Side-chain changes in a nanobody against a Penicillium thioesterase domain

The starting design was a nanobody modelled against a thioesterase domain-containing protein from Penicillium, where it sat across strands and neighbouring loops. All structures and outcomes here were computed, with effects on binding inferred from models of the complex and not measured. Numbering runs sequentially along each chain, not by an antibody scheme.

Target: MMNSLLQGYRPTFKPHPLGREAESLLLLSPAQQMCYYNGKLFGGYIALLMDRIIADCCKPAVTAYLNTSYLQSVPPTAPILLRAWPDRVEGRKIFLKGSLQIPGKASQDWIEAVKTEALFIGPKDPE

Starting nanobody: DVQLQASGGGSVQAGGSLRLSCVASQNISDFLWMGWYRQVPGSQRERVALIIGDFTQYAGSVEGRFTISRDNAKNSIYLQMNNLKPEDSAVYYCRANLDGDYWGQGTQVTVSS

Modelled complex:
């Protein structure tokens, strides 16, 4: 079930001073092109994608919150560039940022359609 | 270490055609996406065409006239430019994204009236 929702999800990683950055480019299959409103990718599915790319920066940490801002609608047929990176770390609290970008048509190369600020909680140290 | 080599620029009269080539130093199937960009002096580089696997997208000013394509066996992408106009004159660059952005050296296209 989850594997079909993440078809084509294939993250790559770069070193970051606080761990690693993650990036994945997606072209959604017709089965993944979920729309609640015509022409707009379902916001709940977008949140699933954001949680996954952010988790890949810091696993095995677990999600405490995802504050997702939907800045522009995402056409279900658009290529989606997911990016995530750590912002700060305070003990087991890992604060991360995420971005969903789509190709721009006017003046910009890639535009940010969705952004997320997240808190993930890392595993306890040995006790 | 990714290297991109762009070629195929030149001078043509308006209405003419050119085909640009960009050869990569490694398998282009490994890149997340590739594209063609152009720049006139004093302006920002603008994206002309984007290719991701079989998905393509074009700037509105070139749609219907330009075609991006790829040949994985030759580690190359191409830009077929038809019905060229003087406003298409620019330096054309290829770009590839993998673990960062990689840019080819530009190739000049000059379209005379």
């Amino acid at each position: 079930m989850m594997n079909s929702l993440l078809q084509g999800y294939r993250p790559t990683f770069k070193p970051h001073p606080l761990g690693r950055e993650a990036e994945s480019l997606l072209l959604l299959s017709p089965a993944q092109q979920m729309c609640y409103y015509n022409g707009k990718l379902f916001g709940g599915y977008i949140a699933l994608l954001m949680d996954r790319i952010i988790a890949d920066c810091c696993k095995p940490a677990v999600t405490a919150y995802l504050n997702t801002s939907y800045l522009q609608s995402v056409p279900p047929t658009a290529p989606i560039l997911l990016r995530a990176w750590p912002d700060r770390v305070e003990g087991r609290k890992i604060f991360l940022k995420g971005s969903l970008q789509i190709p721009g048509k006017a003046s910009q190369d890639w535009i940010e359609a969705v952004k997320t600020e997240a808190l993930f909680i890392g595993p306890k140290d040995p006790e | 270490d990714v290297q991109l080599q762009a070629s195929g620029g030149g001078s043509v009269q308006a209405g003419g055609s050119l085909r640009l080539s960009c050869v990569a130093s490694q398998n282009i199937s490994d890149f997340l996406w590739m594209g063609w960009y152009r720049q006139v002096p004093g302006s920002q580089r603008e994206r002309v065409a984007l290719i991701i696997g079989d998905f393509t997208q074009y700037a509105g000013s070139v749609e219907g006239r330009f075609t991006i394509s790829r040949d994985n066996a030759k580690n190359s992408i191409y830009l077929q430019m038809n019905n060229l106009k003087p406003e298409d004159s620019a330096v054309y660059y290829c770009r590839a994204n993998l673990d960062g952005d990689y840019w080819g050296q530009g190739t000049q296209v000059t379209v005379s009236s």

The binder's CDR2 residues Leu50, Ile52, Phe55 and Gln57 covered a nonpolar patch formed by target Leu25, Leu27, Pro79 and Pro103, while Trp33 in CDR1 rested on target Leu25 and Trp110. Framework residues Tyr37 and Arg47, along with Arg95 in CDR3, gathered around target Asp109. Each trial below was compared with the parent sequence, meaning the best design up to that point.

The first trial, p.Leu50His, replaced a CDR2 leucine that lay against target Pro103. The modelled interaction got weaker. No reliable pose emerged, so the contacts offer no explanation, and the starting design remained the parent sequence.

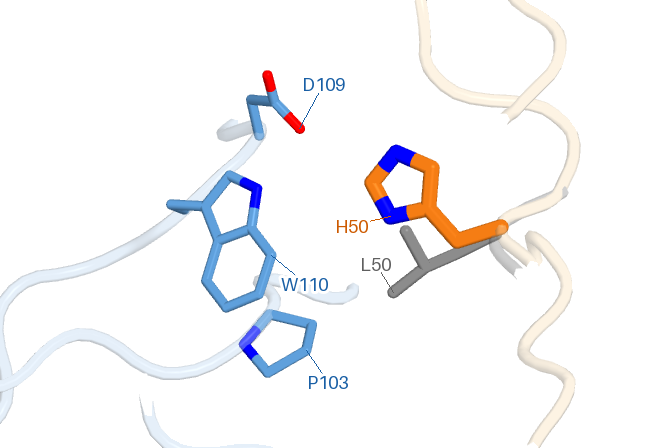
The p.Leu50His variant laid onto the earlier pose near target Pro103, Asp109 and Trp110, with the old side chain gray, the new one orange and target residues blue. Throughout, dashed lines are the polar contacts of just the one model drawn; only those that persist from model to model count as bonds in the text.

In CDR1, p.Leu32Lys changed a leucine that only grazed target Glu23 and Leu25. The result was a large predicted gain, and this variant became the parent sequence. Lys32 formed a salt bridge with target Glu23 and both touched and hydrogen-bonded to target Thr12. A long, positively charged side chain probably made use of an acidic neighbour to which leucine had little to offer.

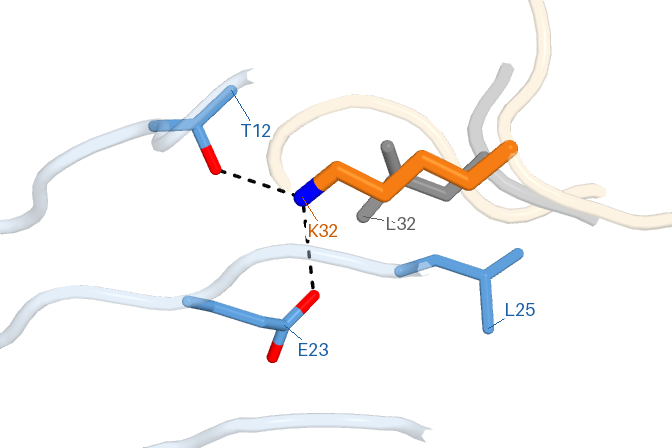
Close-up of p.Leu32Lys with target Thr12, Glu23 and Leu25.

Next came p.Ile52Met, at a CDR2 position nestled against target Leu25, Leu27 and Pro79. It underperformed in silico and was dropped. Methionine reached the same residues and the binder's Phe55 picked up target Thr77 and Ala78, but Lys32 lost its hydrogen bond to target Thr12. The flexible methionine may have fitted the patch less snugly than branched isoleucine.

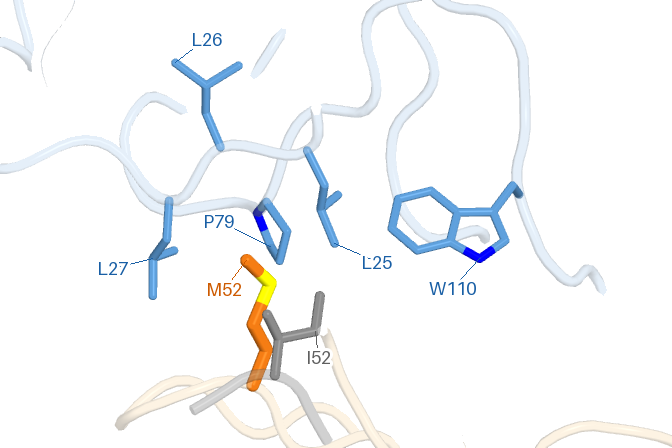
Close-up of p.Ile52Met with target Leu25, Leu27, Pro79 and Trp110.

The mutation p.Phe55Val altered the CDR2 ring that leaned on target Leu27 and Pro79. It was predicted to destabilize the complex severely, so Phe55 stayed. The variant could not be placed with confidence, leaving it only a guess that valine was too small to cover the patch.

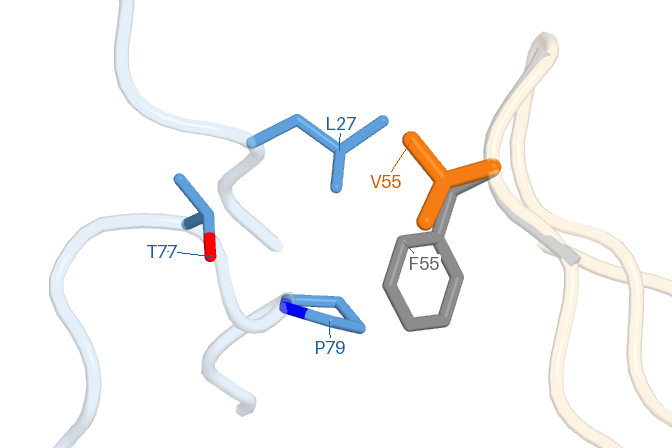
The p.Phe55Val variant laid onto the earlier pose near target Leu27, Thr77 and Pro79.

With p.Leu50Arg, the leucine on target Pro103 was exchanged for a longer, charged residue. The modelled interaction got stronger, and the mutation joined p.Leu32Lys in the parent sequence. Arg50 lay along target Asp109 and hydrogen-bonded to its backbone, suggesting that reach and hydrogen-bond donors suited this acidic loop. The pose also shifted: the binder's Trp33 met target Asp109 and Phe55 met target Pro103, while Tyr37 left target Asp109 and Lys32 lost its bond to target Thr12.

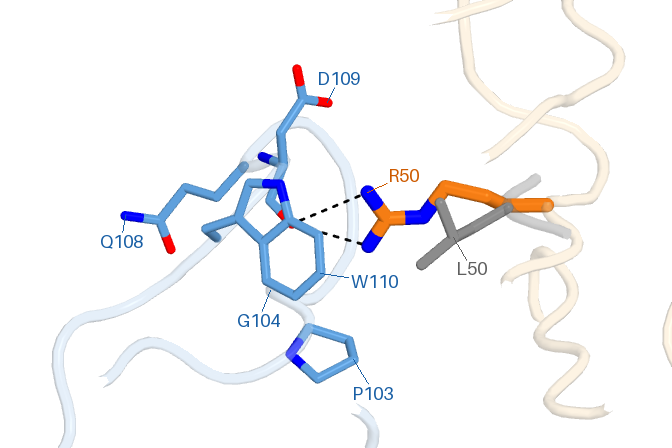
Close-up of p.Leu50Arg with target Pro103, Gly104, Gln108, Asp109 and Trp110.

In this pose, the binder's Gln57 hydrogen-bonded to the backbone of target Gly104, and p.Gln57Ser shortened that side chain. A predicted loss followed, and glutamine was retained. Serine made no lasting contact with the target, presumably because its hydroxyl could not span the gap.

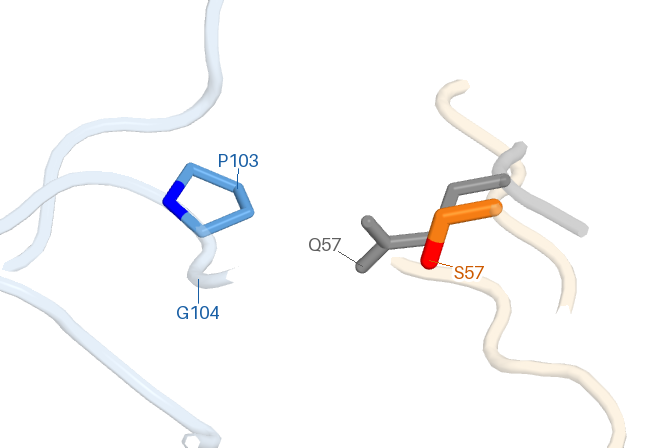
Close-up of p.Gln57Ser with target Pro103 and Gly104.

Another CDR2 trial, p.Asp54Leu, replaced an aspartate that just brushed target Leu27. The change was expected to hurt binding and was set aside. Leucine found no stable partner, and the binder's Lys32 stopped packing against target Glu23. The added nonpolar surface probably stayed exposed to solvent, where aspartate is more at home.

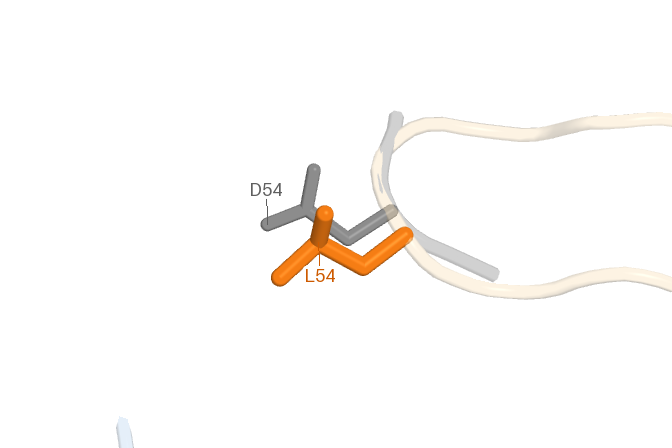
Close-up of p.Asp54Leu, with no target residue near enough to be drawn.

The mutation p.Phe55Val was then tried on the newer parent sequence, where the ring lay over target Pro79 and Pro103. This variant underperformed in silico and was discarded. Valine touched both prolines, but the pose moved. The binder's Asp30 gained a salt bridge with target Arg10, while Arg47 lost its bond to the backbone of target Gly104, and Trp33 and Arg50 no longer packed against target Asp109. The larger ring may have helped hold the binder in register.

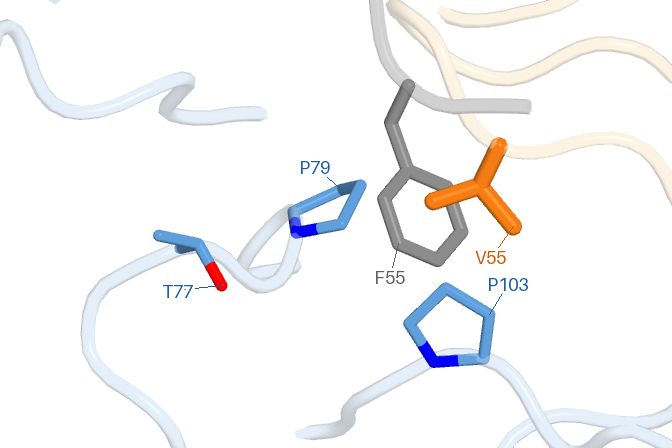
Close-up of p.Phe55Val with target Thr77, Pro79 and Pro103.

In p.Arg50Phe, an aromatic ring took the place of the arginine that bonded to the backbone of target Asp109. The modelled interaction weakened, and Arg50 was kept. Phenylalanine settled against target Pro103 and Trp110, and the binder's Tyr37 and Arg47 made new hydrogen bonds to target Asp109. These apparently did not repay the loss of a long polar side chain at position 50.

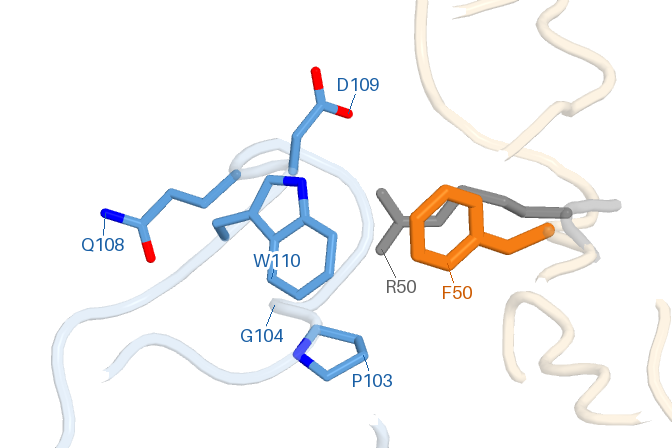
Close-up of p.Arg50Phe with target Pro103, Gly104, Gln108, Asp109 and Trp110.

The trial p.Phe55Ile swapped the ring on target Pro79 and Pro103 for a branched aliphatic group. A large predicted loss ruled it out. The model gave no trustworthy pose from which to read a cause.

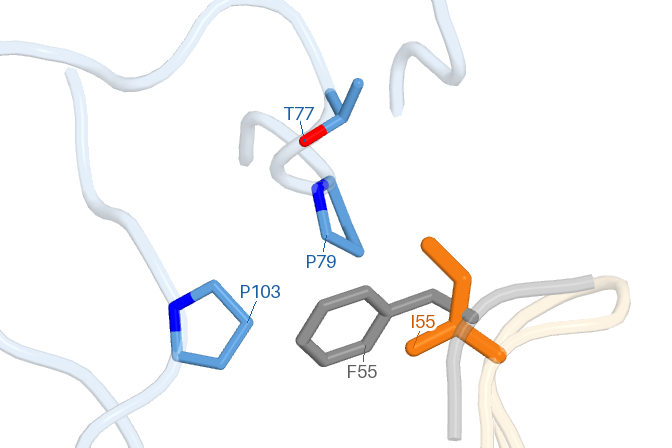
Close-up of p.Phe55Ile with target Thr77, Pro79 and Pro103.

At the same proline-facing position, p.Phe55Leu introduced a side chain that branches farther from the backbone. It underperformed badly in silico, leaving the parent sequence unchanged. Leucine still met both target prolines, and although the binder's Trp33 slipped off target Asp109, the contacts hardly explain so large a drop. Aromatic faces stack well on proline rings, which may be why valine, isoleucine and leucine all fell short.

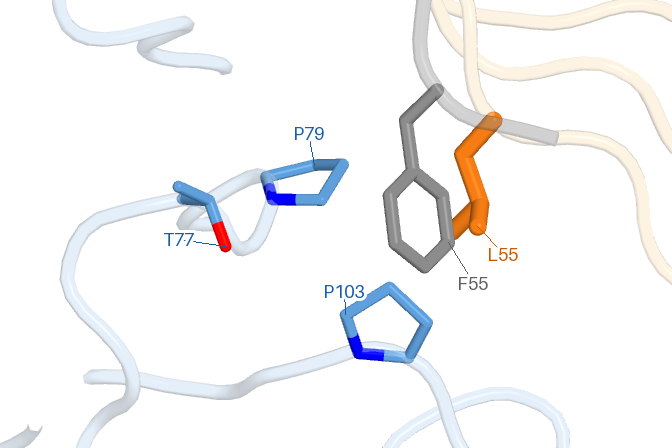
Close-up of p.Phe55Leu with target Thr77, Pro79 and Pro103.

The mutation p.Ile52Val trimmed one carbon from a residue that by now touched target Leu25, Pro79, Pro103 and Trp110. This was predicted to destabilize the complex, and isoleucine stayed. Valine kept target Leu25 and Pro79 but lost the other two. Together with the methionine result, this suggested that both length and shape mattered here.

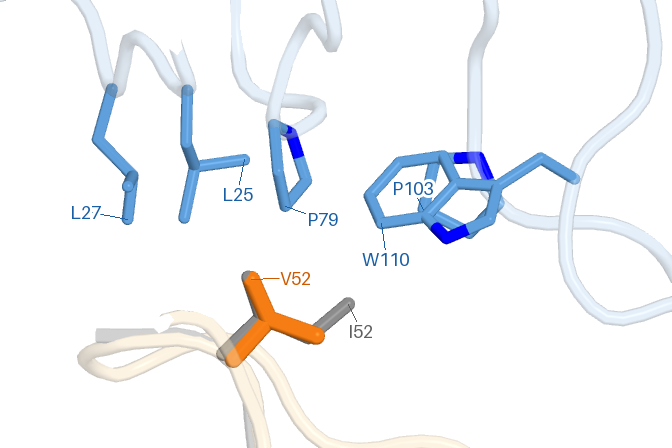
Close-up of p.Ile52Val with target Leu25, Leu27, Pro79, Pro103 and Trp110.

Back in CDR1, p.Trp33Tyr replaced a tryptophan that rested against target Asp109. The variant outperformed the parent sequence in silico and succeeded it. Tyr33 hydrogen-bonded to target Asp109 and packed against both it and target Trp110. The binder's Arg50 took over a salt bridge to that aspartate from Arg47, and the binder's Asp101 no longer sat close to its like charge. Tyrosine probably helped by keeping an aromatic surface while adding a well-placed hydroxyl.

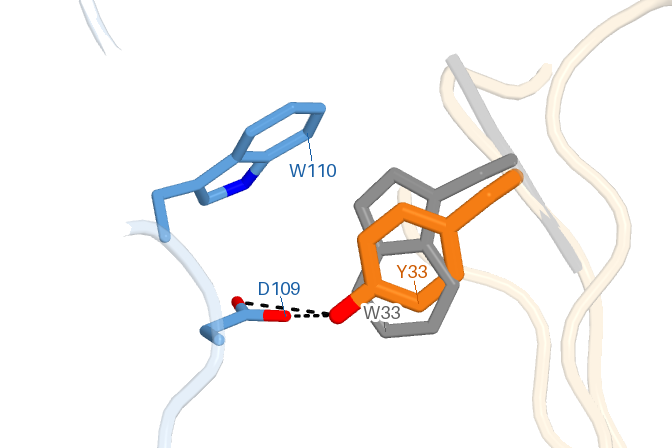
Close-up of p.Trp33Tyr with target Asp109 and Trp110.

In CDR3, p.Arg95Met substituted an uncharged chain for an arginine that formed a salt bridge with target Asp109. The modelled interaction became much weaker, and the mutation was rejected. Methionine held no consistent target contact, and the binder's Tyr33 also lost its hold on target Asp109. Arg47 regained its salt bridge there, but that did not appear to compensate.

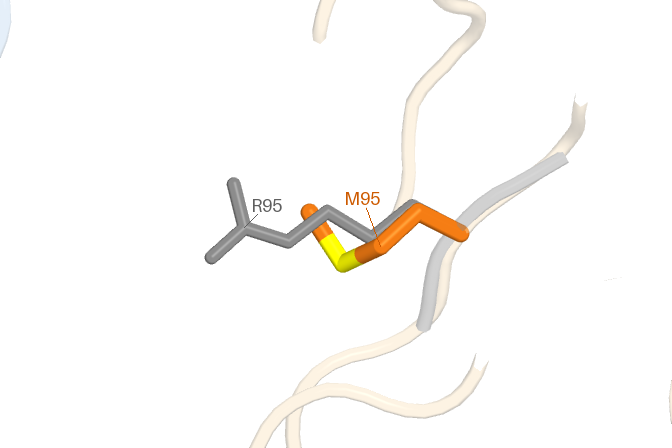
Close-up of p.Arg95Met, with the old binder laid onto the new pose and no target residue near enough to be drawn.

The trial p.Arg95Phe put a ring in place of the same salt-bridging arginine. It was expected to hurt binding greatly, so Arg95 remained. Phenylalanine did not engage the target, the pose shifted, and the binder's Tyr33 again parted from target Asp109. Both replacements suggested that Arg95 supplied a needed charge and also steadied the neighbouring contacts.

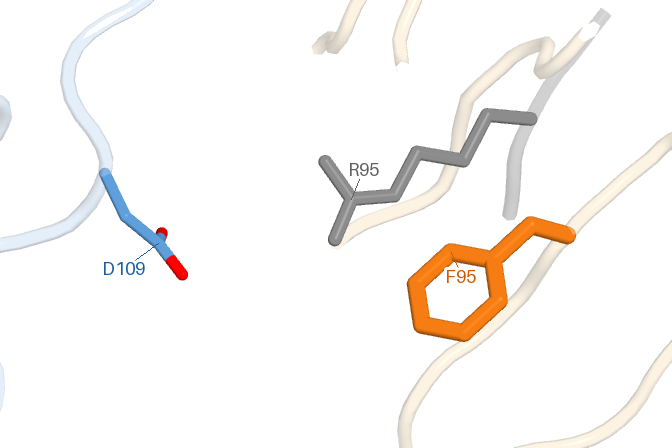
Close-up of p.Arg95Phe with target Asp109.

With p.Gln57Gly, the CDR2 side chain that bonded to the backbone of target Gly104 was removed altogether. The outcome was a large predicted loss, and the parent sequence stood. Glycine made no persistent contact, and the binder's Arg50 gained a bond to the Gly104 backbone while losing its salt bridge with target Asp109. As with serine, lack of reach was the likely problem, perhaps compounded by a looser backbone.

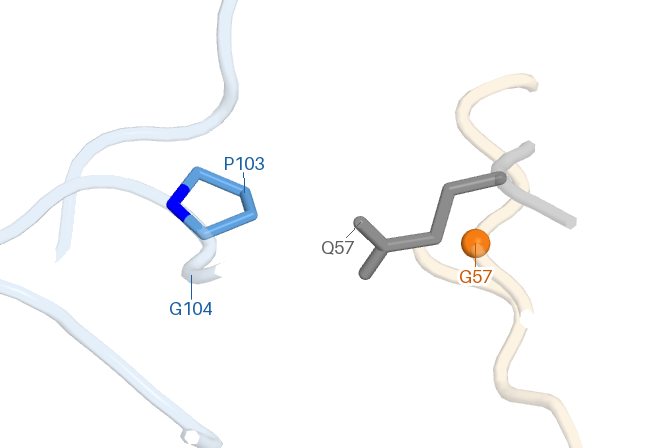
Close-up of p.Gln57Gly with target Pro103 and Gly104.

The best design overall was p.Leu32Lys + p.Trp33Tyr + p.Leu50Arg. It far outperformed the starting design in silico, and its interface was predicted with confidence.

Final nanobody: DVQLQASGGGSVQAGGSLRLSCVASQNISDFKYMGWYRQVPGSQRERVARIIGDFTQYAGSVEGRFTISRDNAKNSIYLQMNNLKPEDSAVYYCRANLDGDYWGQGTQVTVSS

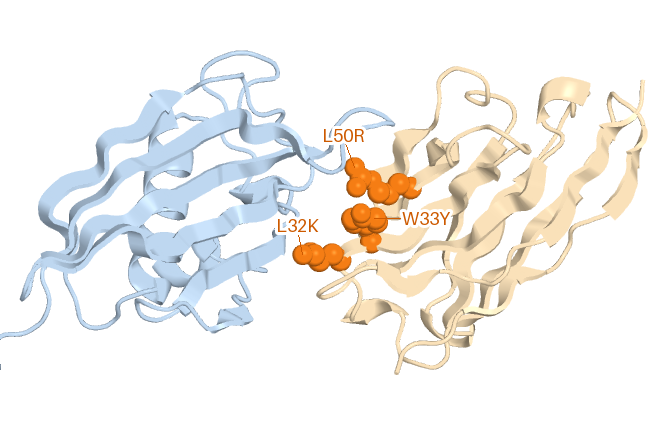
The whole final complex, with the target pale blue, the binder pale orange and the side chains of p.Leu32Lys + p.Trp33Tyr + p.Leu50Arg as orange spheres.

The predictions favor a binder that surrounds target Asp109 with positive charge and hydrogen-bond donors, supplied by Arg50, Arg95 and Tyr33, and that pairs Lys32 with target Glu23. They also favor long polar side chains for the nearby loop backbone, with the binder's Gln57 reaching target Gly104 and Arg47 reaching target Gly104 and Gln108. The nonpolar patch is best served in the models by isoleucine at binder position 52, against target Leu25, Pro79 and Pro103, and by phenylalanine at 55, over the two prolines. The changes they disfavor are aliphatic replacements for Phe55, resizing Ile52, shortening Gln57, placing leucine at the peripheral position 54, and giving up the arginine at 50 or 95.